A binder for this site on a phage tail assembly protein faced a problem of mixed chemistry. The surface was largely helical, with methionines and other nonpolar side chains lying among aspartates and glutamates. Covering nonpolar groups is generally favorable, but taking water away from a neighboring carboxylate is costly unless a polar partner replaces it.

The target sequence was: MMADTVDFRLDYPVEFKGEKIEVLSFRRRKARDLVAMDAVKGDMAKTMAMYASMCGRPLPVIEDMDADDFERMVEATLPLMGKAAAVAAAVAERQAKEPASP

The starting binder was a nanobody (VHH): QVQLVESGGGLVQAGDSLRLSCAASGRTSSLFSSGWFRQAPGKERERVASINFVTGSIDYADSVKGRFTISRDNAKRTLYLQMNTLKPEDTAVYYCAARHGFRSFYWGQGTQVTVSS

Modelled complex:
């Protein structure tokens, strides 16, 4: 059975509006999560918006994560990213093998 | 730890093309992003192109859009920068960079690109 969700326990809980958040529950990435990236500017901020959308938390919750937890989250959630990231990597790889014409 | 080694720089004439390569070794499985930066004499280092490995997003500086293409070969763990229609303004030391999450970038040694008019 392929996992459809990841429950990610924070080593350093995030407090948001009086709630102590110790676990983030991510679902598989949907097109809506990629669209959420358009609401912010900057590569890191776009990535954080995507994660916030995938776990149903406000962006500030992701923004307030410990940096080590964020790195661990990235690795733990890779199975949830679907084919879109793989397609982008394959397109980039194909372009590297085809020299540009003058 | 991640180690990055650039190659492919040189002296060319305006209008020429070059392809830069960056070989990566070490702990590369959780890299968040990688890209190319450049620094001309007397200027601050600037981002030229980047790939976000988590989202698949590719981003370019406005000054190079349509002329430069970033790509990678996952099998060889190599990042490329194809630079077409080079201009004297592209003269700089080009650096390969990569990082895990919020951590500082790992940097290569740099490779000189000089474009004569």
């Amino acid at each position: 059975m392929m996992a459809d969700t990841v429950d990610f326990r924070l080593d350093y809980p995030v407090e948001f509006k009086g709630e102590k958040i110790e676990v983030l529950s991510f679902r598989r990435r949907k097109a809506r999560d990629l669209v959420a990236m358009d609401a912010v500017k900057g590569d890191m901020a776009k990535t954080m918006a995507m994660y916030a959308s995938m776990c149903g938390r406000p962006l500030p919750v992701i923004e307030d994560m410990d940096a080590d937890d964020f790195e661990r989250m990235v690795e733990a959630t890779l199975p949830l990213m679907g084919k879109a990231a793989a397609v982008a990597a394959a397109v980039a790889e194909r372009q590297a093998k085809e020299p540009a014409s003058p | 730890q991640v180690q990055l080694v650039e190659s492919g720089g040189g002296l060319v004439q305006a209008g020429d093309s070059l392809r830069l390569s960056c070989a990566a070794s070490g702990r590369t499985s959780s890299l968040f992003s990688s890209g190319w930066f450049r620094q001309a004499p007397g200027k601050e280092r600037e981002r030229v192109a980047s790939i976000n490995f988590v989202t698949g997003s590719i981003d370019y500086a406005d000054s190079v859009k349509g002329r430069f293409t970033i790509s990678r070969d996952n099998a060889k763990r190599t990042l490329y920068l194809q630079m077409n229609t080079l201009k004297p303004e592209d003269t700089a030391v080009y650096y390969c960079a990569a990082r895990h999450g919020f951590r500082s970038f790992y940097w290569g040694q740099g490779t000189q690109v000089t474009v004569s008019s």

Residues are numbered sequentially along each chain, without an antibody numbering scheme. All structures were computed, and each outcome was inferred from how a model rated the predicted interface, with nothing measured. A script chose the substitutions, applying each step to the best design so far.

## Step 1: Positions 52 and 102

The substitutions N52->S and F102->W together ranked worse than the starting design. Binder N52, in CDR2, had formed hydrogen bonds to target D43 and T47, while F102, in CDR3, lay against target M44, M48, A67 and F70. Serine may have been too short to reach the polar pair, or tryptophan too large for the nonpolar patch. The variant could not be placed reliably on the target, so neither idea could be checked.

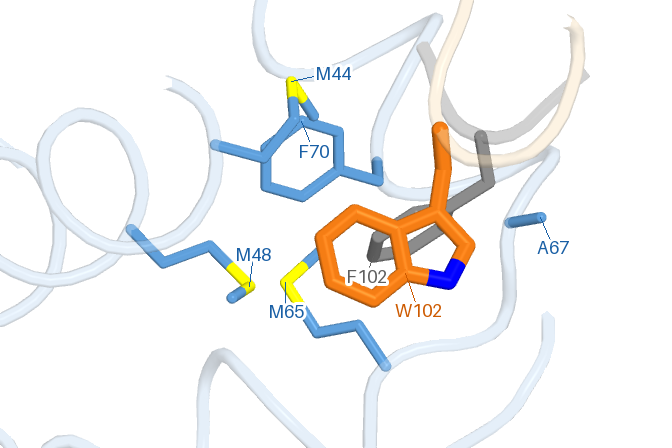
F102->W beside target M44, M48, A67 and F70, with the old side chain in gray, the new one in orange and target residues in blue. Dashes in these pictures mark polar contacts in a single prediction; the text follows the consensus of the predictions, so the two can differ.

## Step 2: Positions 52 and 55

Predicted affinity was lower with N52->L and T55->G, and the starting design was retained. Leucine resembles asparagine in size, but its side chain cannot hydrogen-bond to target D43 or T47. Glycine removed the CDR2 side chain that had rested against target M37, T47 and M50. Either loss could have mattered, although no dependable binding geometry emerged.

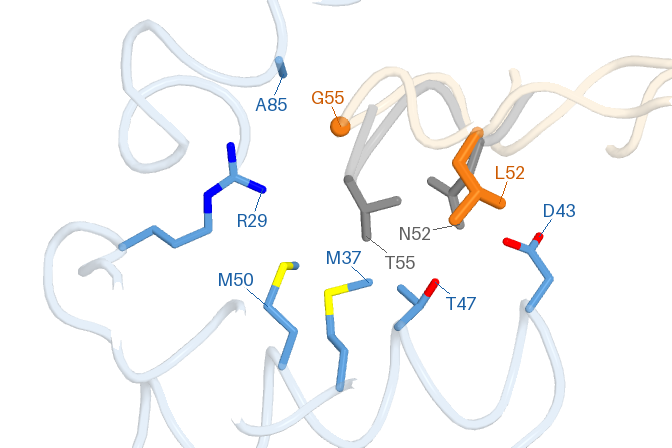
N52->L and T55->G, superimposed on the earlier pose, near target M37, D43, T47 and M50.

## Step 3: Positions 54 and 56

Combining V54->L with G56->R was expected to reduce affinity, and the pair was dropped. In CDR2, binder V54 had contacted target Y51, V74 and M81 and made a backbone hydrogen bond to target R29, while binder G56 only grazed target A88. Both replacements added bulk and may have crowded the loop, but the modelled complex was too uncertain to show this.

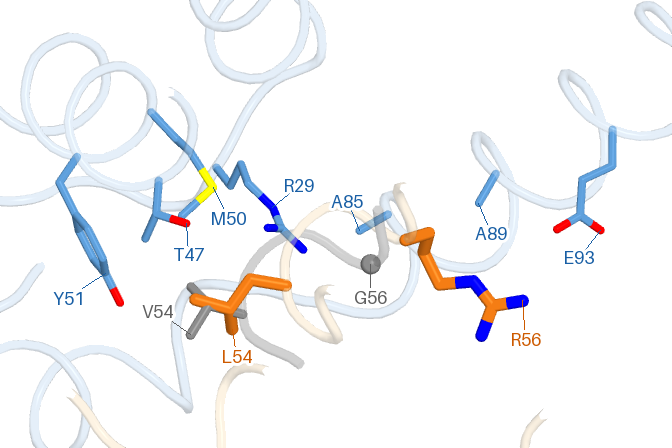
V54->L and G56->R with target residues including R29, Y51, A85 and E93.

## Step 4: Positions 52 and 55

The variant carrying N52->D and T55->I was inferior to the start by the score, and its placement was unresolved. Aspartate would put a negative charge beside target D43 and remove the hydrogen-bond donor of the binder's amide. Isoleucine might suit target M37 and M50, but it was not tested alone. All three replacements of binder N52 had now ranked worse, which suggested a role for the amide, although each had come with a second substitution.

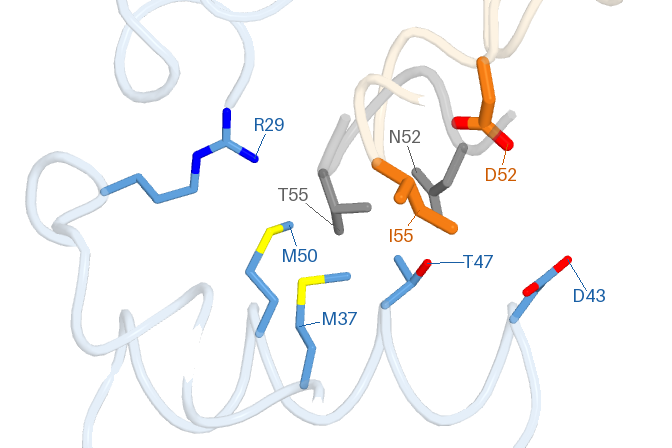
N52->D and T55->I near target M37, D43, T47 and M50.

## Step 5: Positions 29 and 101

With S29->R and G101->V, predicted affinity was much higher, and this variant became the best design so far. In CDR3, glycine had made only glancing contact with target M44 and F70, whereas valine settled against both and against target E71. A small branched side chain plausibly filled nonpolar space that glycine had left open.

In CDR1, binder S29 had brushed target E75 and L78, and the arginine merely brushed L78. The contacts thus pointed toward valine, but the two contributions could not be separated. The binder also shifted on the target, and its F102 lost contact with target M48.

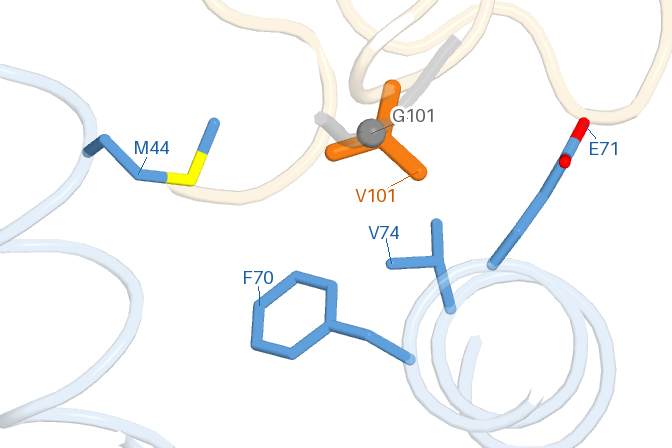
G101->V among target M44, F70, E71 and V74.

## Step 6: Position 101

The single substitution V101->H ranked far worse, so valine stayed. Histidine still met target M44 and F70 but exchanged E71 for V74. Elsewhere, binder F32, V54 and F102 gained contacts with target D43, T47 and M48, respectively. Additional contacts therefore did not ensure a better prediction. A possible reason was that the polar imidazole paid to shed water in a largely nonpolar site without finding a hydrogen-bond partner.

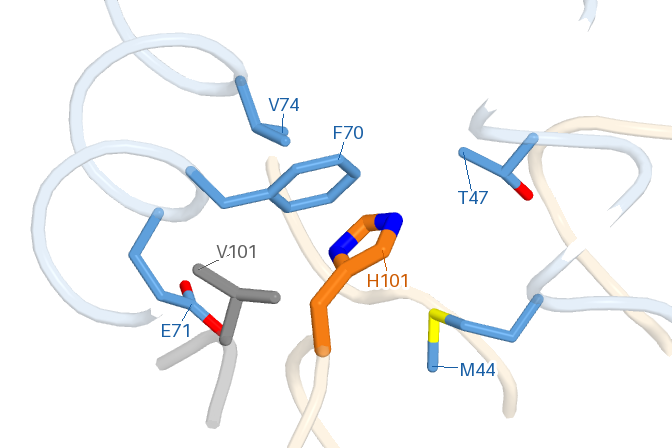
V101->H with target M44, T47, F70, E71 and V74.

## Step 7: Positions 101 and 103

Introducing V101->M and R103->Y was expected to hurt considerably, and neither was kept. In CDR3, binder R103 had formed a salt bridge with target E71, whereas tyrosine found no consistent partner. Methionine lay against target E71 and V74 but gave up M44 and F70. The binder moved, its S30 leaving target E75 and its V54 reaching target T47. The lost charge pair and a poorer fit of the long, flexible methionine may both have contributed.

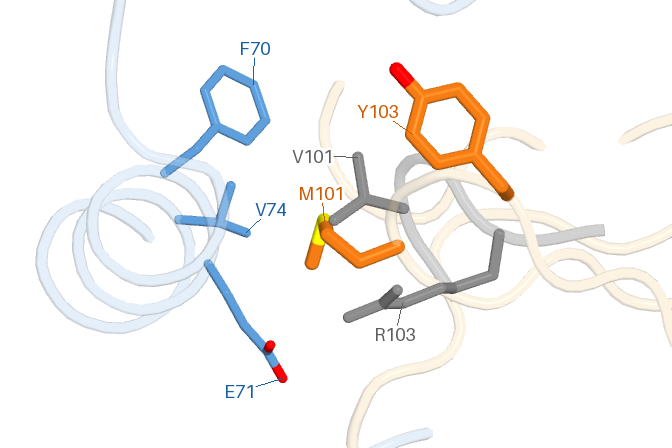
V101->M and R103->Y near target F70, E71 and V74, with the old binder superimposed on the new pose.

## Step 8: Position 53

F53->L was expected to enhance affinity and was carried forward. Neither phenylalanine nor leucine at this CDR2 position touched the target consistently, so the contacts did not explain the gain. An indirect effect on the loop, between the contacting binder residues N52 and V54, was one possibility.

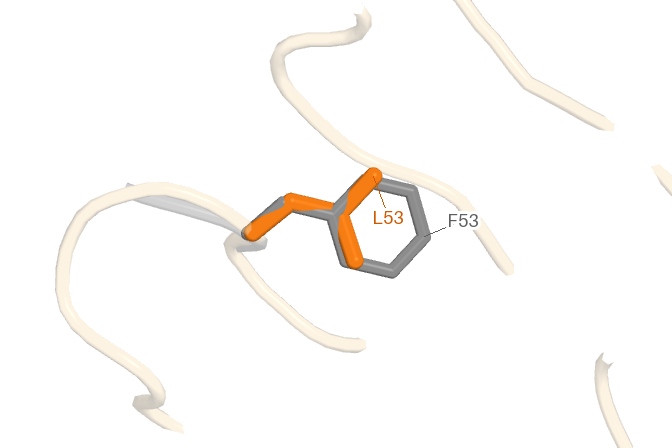
F53->L in the binder, with no target residue near enough to be drawn.

## Step 9: Positions 29 and 30

The pair R29->S and S30->G gave a much lower predicted affinity and was discarded. In the best design so far, binder R29 had by now formed a salt bridge with target E75, and binder S30 leaned on the same glutamate. Serine at 29 offered a neutral hydrogen bond in place of the charge pair, while glycine at 30 only skimmed target V74, E75 and L78. CDR1 probably lost both attraction and rigidity. A new backbone hydrogen bond from binder T55 to target R29, and a contact between binder V101 and target V74, did not compensate.

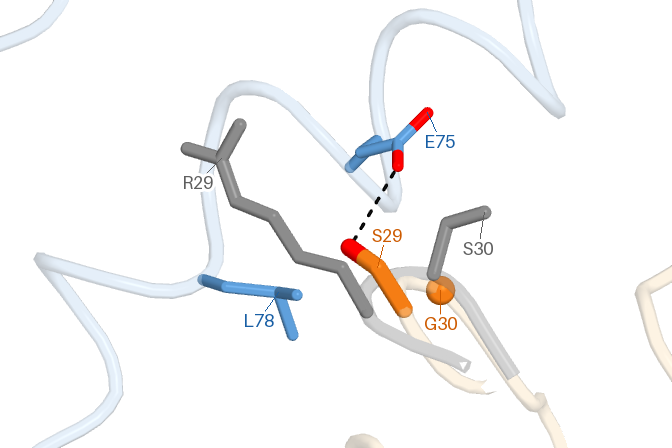
Binder R29->S and S30->G beside target E75 and L78.

## Step 10: Positions 30 and 32

Together, S30->A and F32->Y ranked better, and both entered the best design so far. Alanine preserved the contact with target E75. Tyrosine, also in CDR1, kept the ring against target M44 and T47 and added hydrogen bonds to target D43 and T47. An aromatic ring bearing a hydroxyl suits a place where nonpolar and polar groups adjoin. This offered a reasonable explanation, although a contribution from alanine could not be excluded.

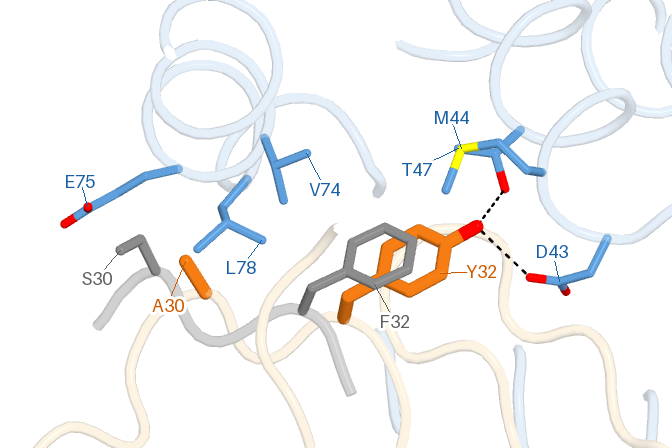
F32->Y and S30->A with target D43, M44, T47, V74, E75 and L78.

## Step 11: Position 29

On its own, R29->S was expected to reduce affinity, so arginine remained. It had lain along target E75 and L78 and paired its charge with E75. Serine made no lasting contact, and the binder changed position. This step isolated the value of arginine, whose aliphatic stem and charged tip appeared to match a leucine beside a glutamate.

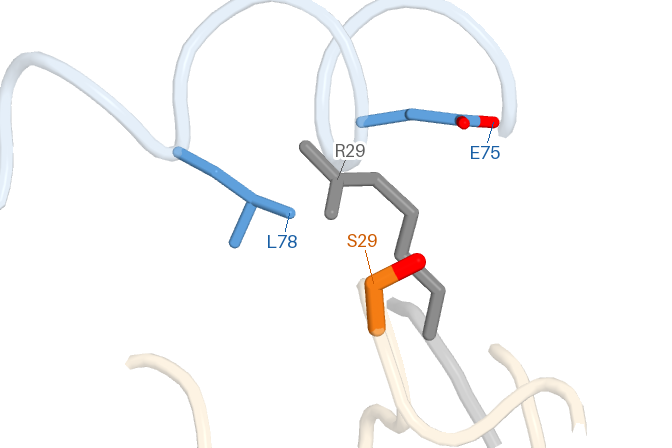
Binder R29->S next to target E75 and L78.

## Step 12: Positions 30 and 103

The design with A30->D and R103->L was far inferior by the score and was set aside. Binder A30 had sat against target E75, and binder R103 had made salt bridges to target D68 and E71. No trustworthy arrangement was obtained for the variant, but electrostatics suggested a cause. One substitution brought a negative charge toward this acidic helix, and the other removed a positive one.

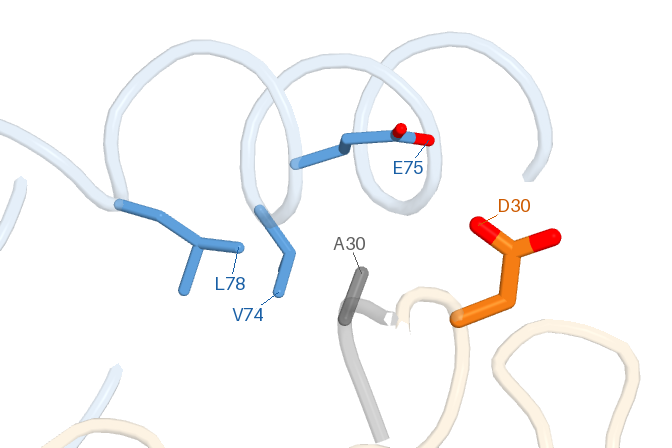
A30->D, superimposed on the earlier pose, near target V74, E75 and L78.

## Step 13: Position 56

Predicted affinity was sharply lower after G56->L, and glycine was retained. This CDR2 residue had only lightly touched target V87 and V91, and the leucine variant could not be positioned with any certainty. Glycine fits tight spaces and adopts backbone angles that other residues disfavor. Either property could explain why a residue with so little contact was sensitive to replacement.

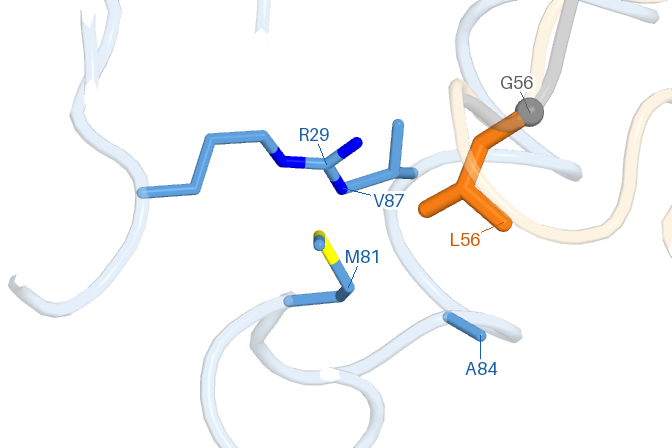
G56->L with target R29, M81, A84 and V87.

## Step 14: Positions 30 and 56

A30->S combined with G56->L ranked far worse, leaving the best design so far unchanged. Here leucine did rest against target A84 and V87, and serine maintained the contact with target E75. Binder V101 gained contact with target M44, while binder R29 lost its close packing against E75. Since leucine alone had caused a large drop, it was the likelier culprit, and its new nonpolar contacts evidently did not offset the cost.

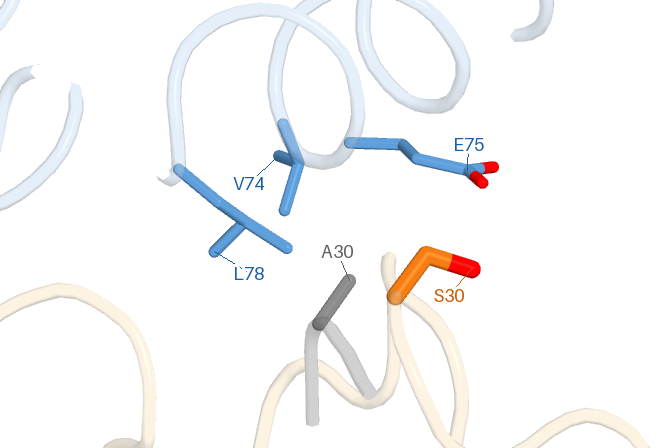
A30->S beside target V74, E75 and L78.

## Step 15: Positions 32 and 56

The substitutions Y32->F and G56->P were expected to reduce affinity greatly and were not adopted. Phenylalanine lacked the hydroxyl with which binder Y32 could hydrogen-bond to target D43 and T47. Proline put the most restricted backbone in place of the most permissive, near target V87 and V91. Both changes could have hurt, but the predicted complex was too doubtful to interpret.

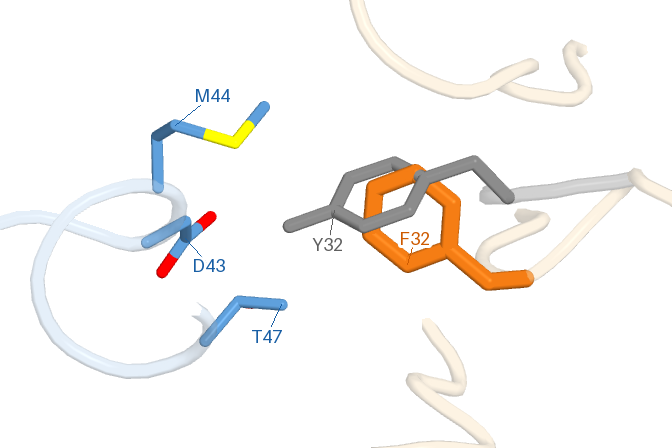
Y32->F with target D43, M44 and T47.

## Step 16: Position 103

R103->T ranked worse, so arginine was kept. The salt bridges to target D68 and E71 disappeared, and the short, neutral threonine formed no persistent contact. The binder also shifted, with its F102 losing contact with target M44. This single substitution supported the inference from the tyrosine and leucine variants that a long, positive side chain suited this position.

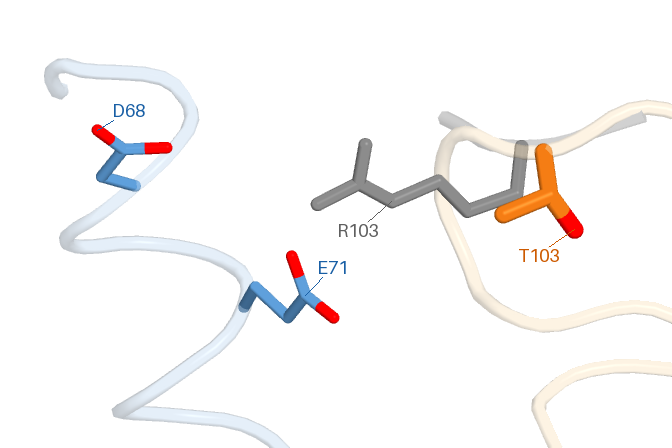
R103->T near target D68 and E71.

## The final design

The best design overall came from step 10 and ranked far better than the start. It carried S29->R, S30->A, F32->Y, F53->L and G101->V, and its interface was predicted with confidence.

Its sequence was: QVQLVESGGGLVQAGDSLRLSCAASGRTRALYSSGWFRQAPGKERERVASINLVTGSIDYADSVKGRFTISRDNAKRTLYLQMNTLKPEDTAVYYCAARHVFRSFYWGQGTQVTVSS

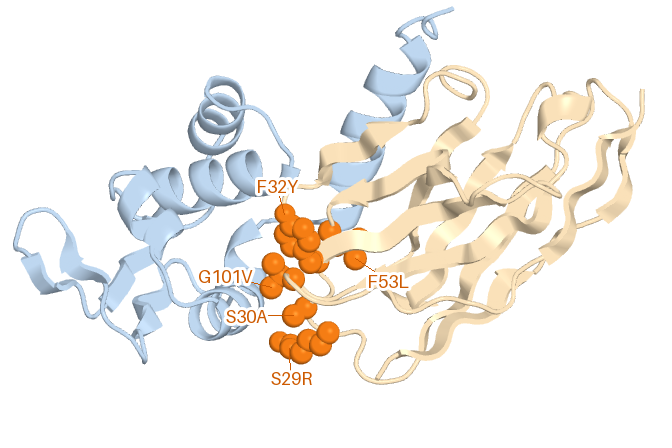
The whole final complex, with the target in pale blue, the binder in pale orange and side chains that differ from the start as orange spheres.

The predictions favored a binder that met the acidic helix with long, positive side chains: R29 for target E75, and R103 for target D68 and E71. On the nonpolar surface, they favored a compact V101 against target F70, alongside an aromatic F102 covering target M44, A67 and F70. Target D43 and T47 were best served by neutral hydrogen-bonding groups, supplied by binder Y32 and N52.

The preferred design also kept modest side chains at binder A30, V54 and T55, against target E75, Y51 and the M37 and M50 patch, respectively, although none of these positions was varied alone. Leucine was preferred to phenylalanine at binder position 53 for reasons the contacts did not reveal. The predictions argued against removing either arginine, putting histidine at 101 or replacing G56 with leucine. Less directly, they disfavored methionine at 101, other replacements of G56, and acidic binder residues facing target D43 or E75.